A phenylalanine on a short helix of the target, approached by both helices of the binder at once, was the most distinctive residue of the site. The target was an NlpC/P60 domain-containing protein from Chlamydiota, and its partner was a 63-residue minibinder.

Target sequence: MSTIVYAPVPVLNTPGFASCFGGEDGRSIPLDEQGLMRGLETILLPGSSLILKQKISEHIWRIETPSYSGEKLYIDKRLINEKPSIEQPSKLTSQKICETLKELKGTPYLWGGNWPLGIDEMLNLYPPAFAVNFFSLSPKIQNAWLLKGVDCSGLLYYATNGHTPRNTSDLVNYGKTVSLKKEIVQIIEPLDLIVWKGHVIIVIDKETCIESTMENGVHLRSLSERVKEVLKTRKPVNENPSDDSFVIRRWHAKF

Starting binder: DEIRRVFEEFIQNLRRLVKFYTALLKQSRGRSPEDKRIIPRSFVEDLAEIIRQFIQQLRQALQ

All structures and outcomes here were computed, and none was checked by experiment. Residues numbered above 100 belonged to the target, and the rest to the binder.

At the start, that phenylalanine, F135, lay among binder residues N13, L17, D46, E49 and I50. The binder's first helix also formed salt bridges with the target's D120, E121 and K148, while its second helix ran along the loop bearing F130, A131 and N133. A script made each candidate from the best design so far, called the reference.

The first candidate carried Y21->H/E49->D. In the starting design, Y21 on the first helix only grazed the target's N133, and E49 on the second rested against F135. The pair scored far below the reference, and no reliable binding arrangement emerged. With no new contacts to examine, the loss could not be assigned to either substitution.

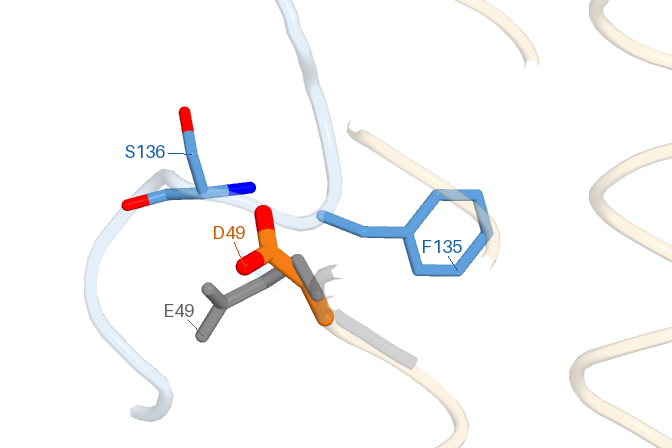
E49->D beside F135 and S136, with the old side chain in gray, the new one in orange and target residues in blue. The close-ups each come from a single predicted structure, whose polar contacts are dashed; some don't hold up in repeat predictions, and the text doesn't count them.

F20->W enlarged a first-helix ring that lay against the target's L123, P127 and P128. Predicted affinity fell steeply, and the binder could no longer be placed with confidence. This substitution stood alone, so the loss was its own. The bulkier indole probably did not fit the nonpolar patch that had accepted a phenyl ring.

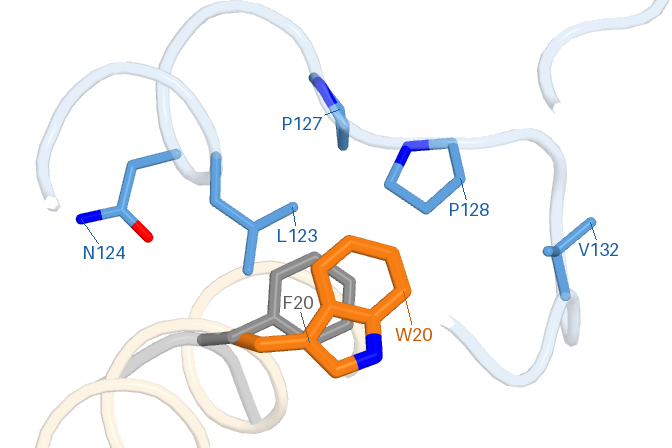
F20->W with target residues L123, P127 and P128.

In E9->T/F20->W, the same change at the leucine and proline patch was joined by removal of the glutamate that paired with the target's K148. This candidate scored far below the reference and had no well-defined position on the target. Tryptophan alone had sufficed for such a loss, so the value of the salt bridge remained unknown.

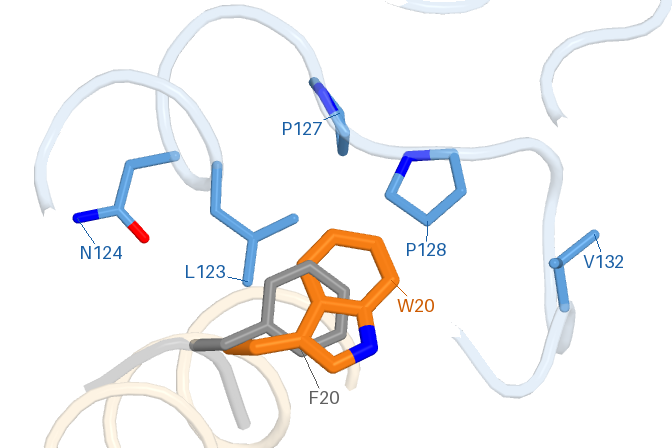
F20->W near target residues L123, N124, P127, P128 and V132.

D46->E/I50->L altered two second-helix residues that touched F135. D46 also contacted N133 and hydrogen-bonded to the F135 backbone. The pair was predicted to weaken binding. E46 reached the backbones of both F134 and F135, and L50 still met F135, but binder residues R5 and S42 lost their hydrogen bonds to the target. The longer acid may have shifted the binder, although its effect was not separated from that of leucine.

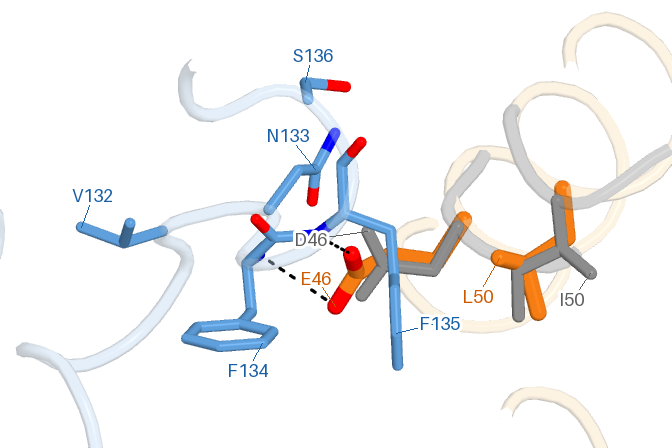
D46->E/I50->L along the target segment from V132 to S136.

Next came R5->M/E49->D. R5, early in the first helix, had leaned on the target's K105 and bonded to its backbone, while E49 had touched F135. Predicted affinity fell. M5 merely brushed E103 and L117, whereas D49 contacted F135 and S136. Methionine's inability to donate a side-chain hydrogen bond was a plausible cause, but the shorter acid could have contributed.

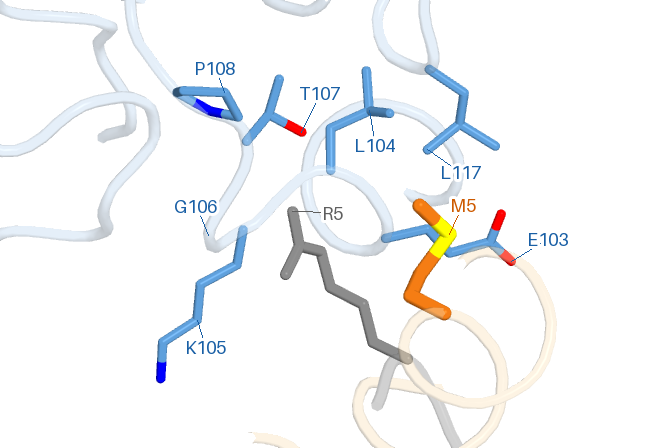
R5->M with target residues E103, K105 and L117.

Q12->L/D46->S replaced two side chains that hydrogen-bonded to the target's backbone, Q12 at L117 and D46 at F135. The candidate scored below the reference. L12 and S46 stayed in contact with those residues without making either bond. S46 bonded to N133 instead, while the binder's S42 and E45 ceased to do so. Simple contact seemed a poor exchange for directional bonds to the main chain.

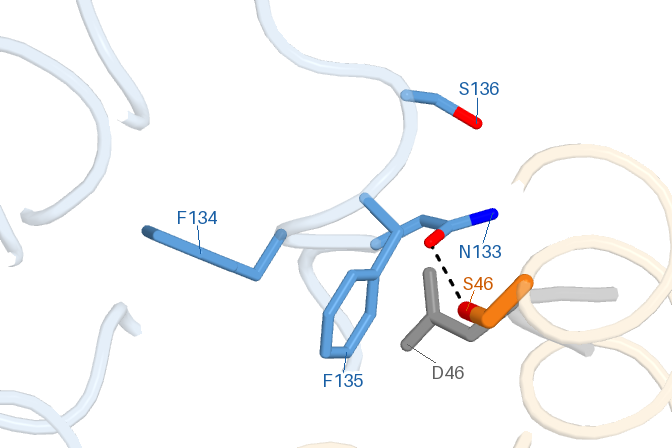
D46->S beside target residues N133, F134 and F135.

D46->F, made alone, put an aromatic ring in place of the aspartate that sat against N133 and F135. It was predicted to weaken binding greatly. The ring touched V132, N133 and F135 but could not bond to the backbone, and contacts along the binder's first helix were rearranged. Despite its aromatic neighbor, this position appeared to suit a compact hydrogen-bond acceptor better than a large nonpolar group.

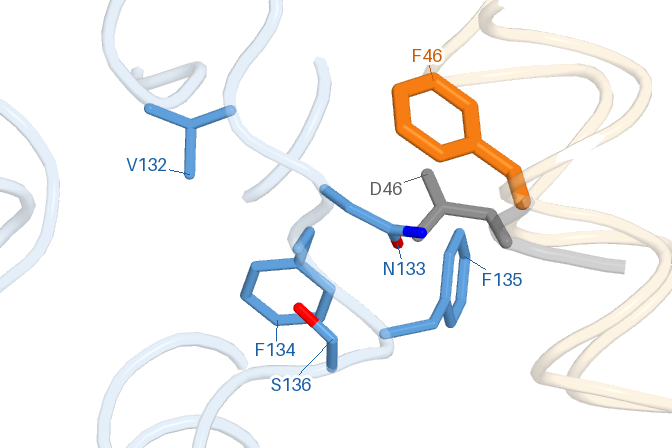
D46->F with target residues V132, N133 and F135.

L17->E/F20->W changed two nonpolar residues of the first helix, one touching F135 and the other L123, P127 and P128. Predicted affinity dropped sharply. The binder settled into a different arrangement, with E17 bonding to N133 and S136, and W20 lying against A131, V132 and N133. A charge beside F135 may have disfavored the original fit, though tryptophan had already proved costly by itself.

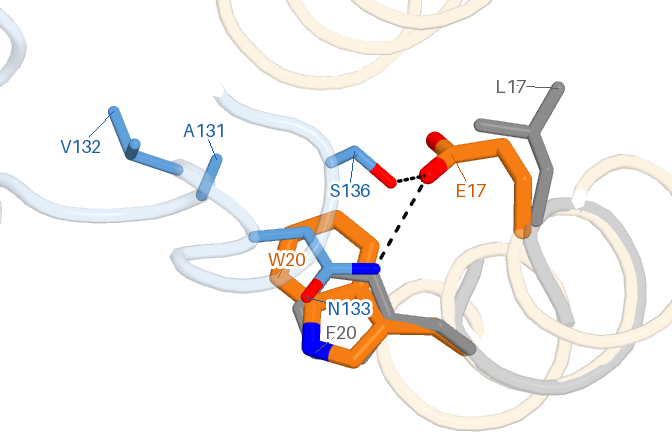
L17->E/F20->W with target residues A131, V132, N133 and S136, the old binder laid onto the new pose.

A23->L/E49->Y added bulk to each helix, where A23 had scarcely reached the target's N124 and E49 had lain against F135. The result scored far below the reference, without a trustworthy model of the complex. Crowding was conceivable at either position, but there were no contacts to confirm it.

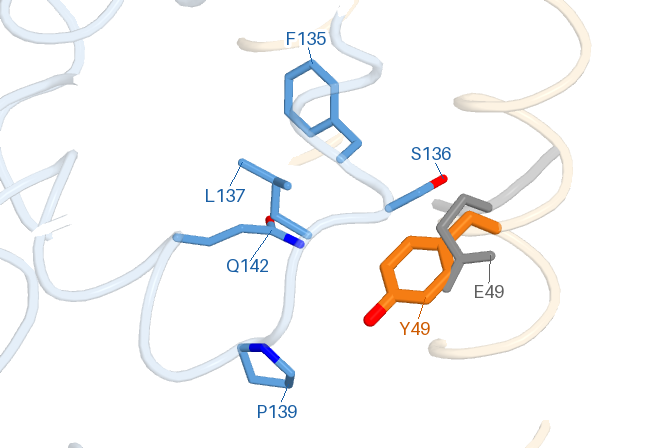
E49->Y near target residues F135, S136 and Q142.

I38->V/S42->V placed two valines on the second helix, facing the target's loop. I38 had touched F130 and A131, and S42 had hydrogen-bonded to N133. Predicted affinity rose, and this candidate became the reference. V38 kept both contacts, while V42 met A131 and bonded to N133 through its own backbone. On the first helix, F20 exchanged P127 for F134, and A23 took up P127. Valine at 42 may have helped by adding nonpolar contact while a polar link survived, but the two substitutions were not tested apart.

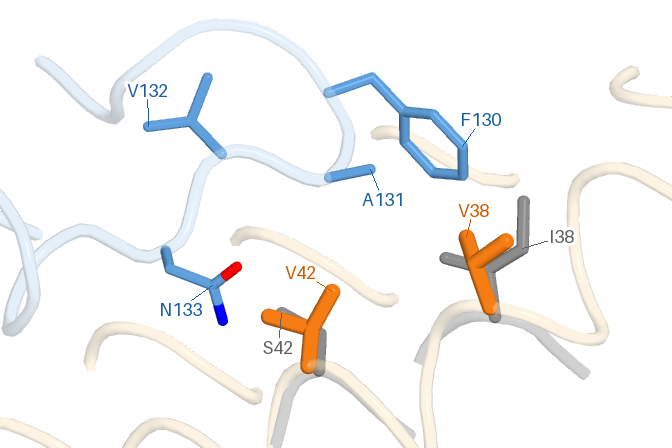
I38->V/S42->V along the target loop from F130 to N133.

R4->H/R16->K was made on this new reference. R4 had no lasting partner, whereas R16 bonded to the L117 backbone, formed a salt bridge with D120 and touched F135 and L146. The pair was predicted to weaken binding severely. H4 likewise found no partner, and K16 kept the salt bridge and packing but lost the backbone bond. Arginine's branched head, able to serve two acceptors at once, was probably what the interface missed, although an effect of H4 was not excluded.

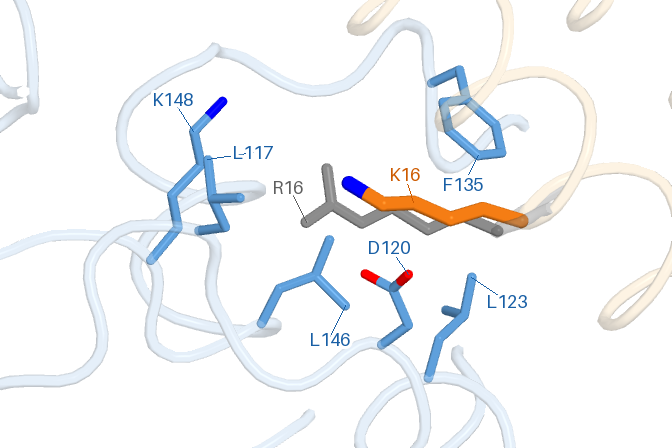
R16->K among target residues L117, D120, F135, L146 and K148.

Q27->K/D46->N replaced a first-helix glutamine that touched P127 and F130 and bonded to the P128 backbone, together with the aspartate beside N133 and F135. It scored far below the reference. K27 retained only P127, while N46 bonded to the backbones of F134 and F135. The lost contacts pointed toward position 27, yet removing the charge at 46 could also have mattered.

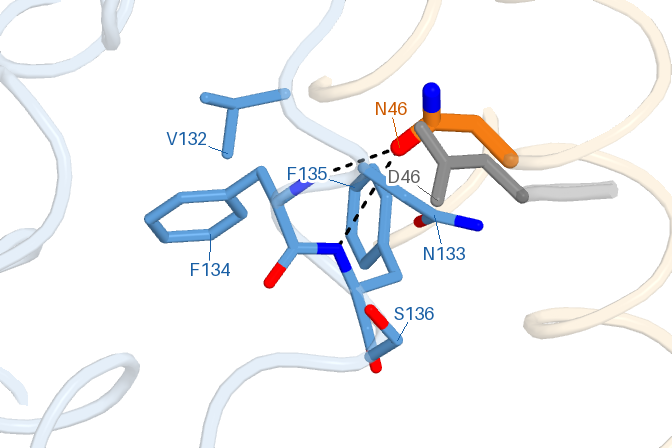
D46->N with target residues N133, F134 and F135.

In R16->K/E45->Q, the arginine spanning L117 and D120 was changed along with a second-helix glutamate that hydrogen-bonded to N133. A large fall in predicted affinity followed, and the binder's placement became uncertain. This second loss with lysine at 16 supported a preference for arginine, without isolating it.

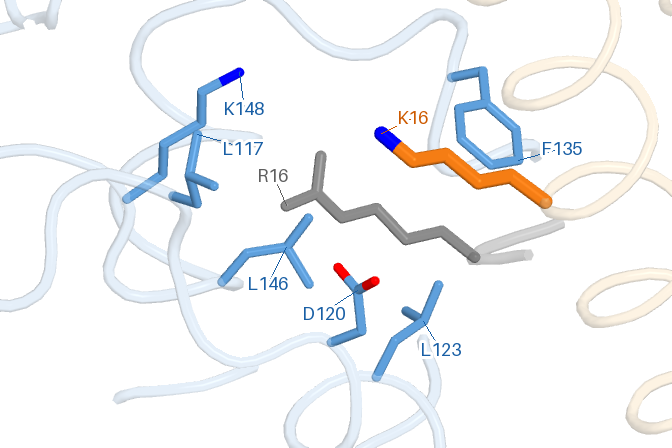
R16->K beside target residues L117, D120 and L146.

K26->R, late in the first helix, replaced a lysine that made only glancing contact with the target's N124. The substitution was predicted to strengthen binding and joined the two valines in the reference. R26 hydrogen-bonded to both the side chain and the backbone of N124, although the binder's N13 slipped away from F135. Arginine's longer reach and additional donors most likely explained the gain.

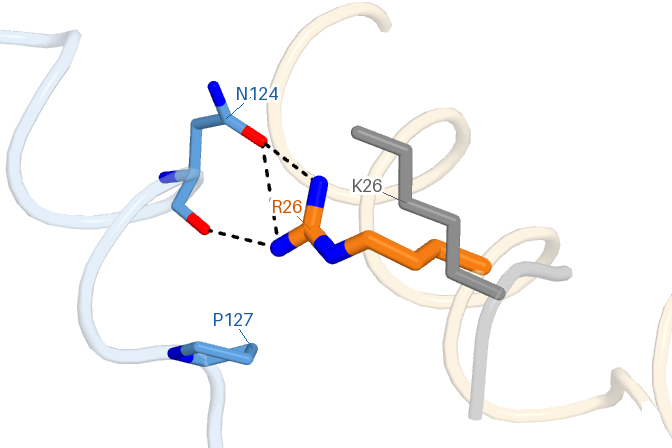
K26->R with target residues N124 and P127.

K19->N/D46->M removed a charge from each helix. K19 had paired with E121 and lain against D120 and N124, while D46 had bonded to N133 and the F135 backbone. Predicted affinity fell a long way. N19 hardly reached the target, and M46 touched N133 and F135 without bonding to either. The missing salt bridge, the missing hydrogen bonds, or both could have been responsible.

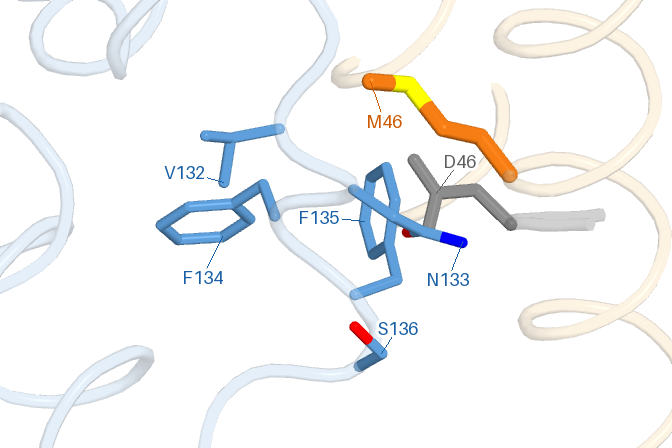
D46->M beside target residues N133, F134 and F135.

E45->H exchanged the glutamate that bonded to the target's N133 for an imidazole. The candidate scored about level with the reference and was not carried forward. H45 rested on N133 and hydrogen-bonded to S136, and the binder's D46 gained a bond to the F134 backbone. One polar contact apparently stood in for another, suggesting that a negative charge was dispensable here.

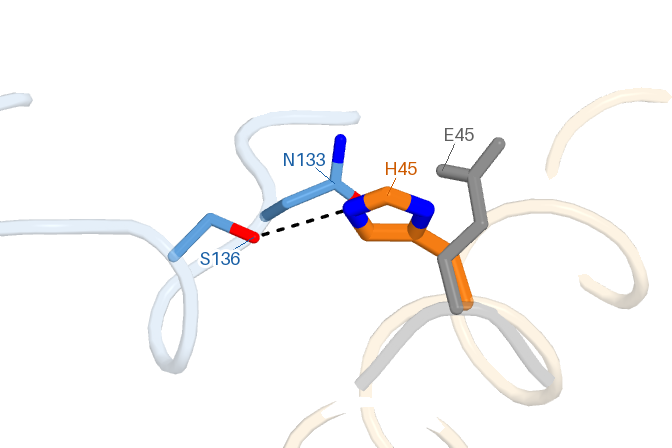
E45->H with target residues N133 and S136.

R26->W/I50->Y introduced aromatic rings where R26 had bonded to N124 and I50 had pressed against F135. Binding was predicted to weaken greatly, and no dependable complex was obtained. Tryptophan was unlikely to reproduce arginine's hydrogen bonds, and tyrosine may have crowded F135, but neither idea could be checked against contacts.

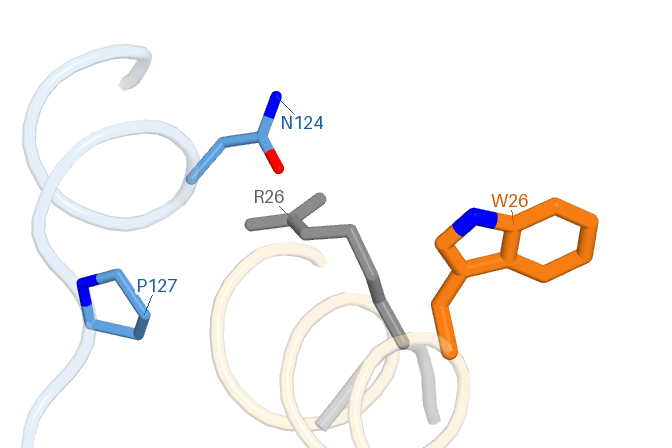
R26->W near target residues N124 and P127, the variant laid onto the earlier design's pose.

R5->K/F20->L made two first-helix side chains smaller. In the reference, R5 by now only skimmed K102, E103 and K105, while F20 sat among L123, P128, F134 and F135. The pair scored above the reference and replaced it. K5 lay against E103 and bonded to the backbones of E103 and K105, and L20 kept all of the phenylalanine's partners. The binder's N13 regained F135 as L17 lost it, and R16 reached L123. Leucine may have let the helix seat more comfortably while lysine secured its beginning, but their shares could not be separated.

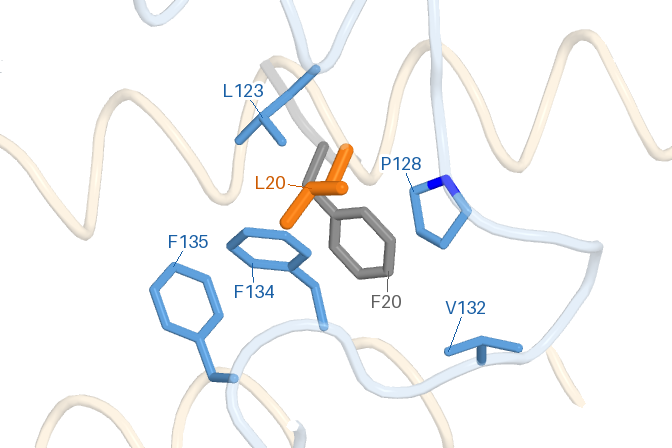
F20->L among target residues L123, P128, F134 and F135.

That candidate was the best design overall. It carried R5->K/F20->L/K26->R/I38->V/S42->V, scored far above the starting binder, and had a confidently predicted interface.

Final binder: DEIRKVFEEFIQNLRRLVKLYTALLRQSRGRSPEDKRVIPRVFVEDLAEIIRQFIQQLRQALQ

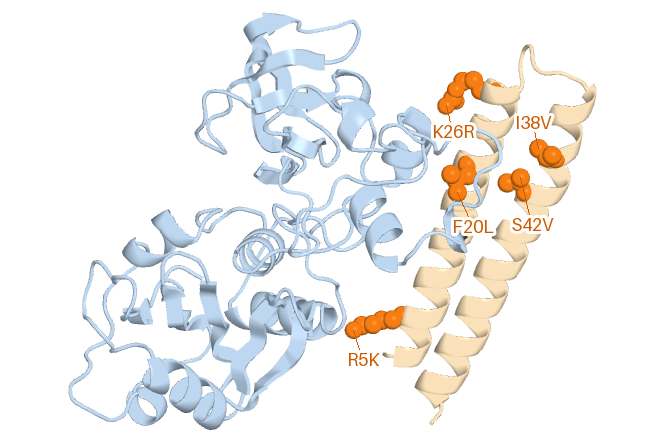
The whole final complex, with the target in pale blue, the binder in pale orange and the side chains that differ from the start as orange spheres.

Taken together, the predictions favored moderately sized nonpolar side chains flanked by hydrogen bonds to the target's backbone. Leucine at binder position 20 suited the patch formed by L123, P128, F134 and F135, with I50 also meeting F135. Valines at 38 and 42, introduced together, suited the loop at F130 and A131.

Among the polar positions, the predictions favored arginine at 26 for N124, arginine at 16 for L117 and D120, and aspartate at 46 for N133 and the backbone around F135. Every candidate that replaced D46 scored lower, though only phenylalanine was tried alone. Lysines at 5 and 19 and glutamines at 12 and 27 had support only from paired substitutions, while position 45 accepted either glutamate or histidine. The clearest things to avoid were tryptophan at 20 and phenylalanine at 46, followed, less certainly, by lysine at 16, large rings at 26, 49 or 50, and substitutions that gave up a bond to the target's backbone for nonpolar contact alone.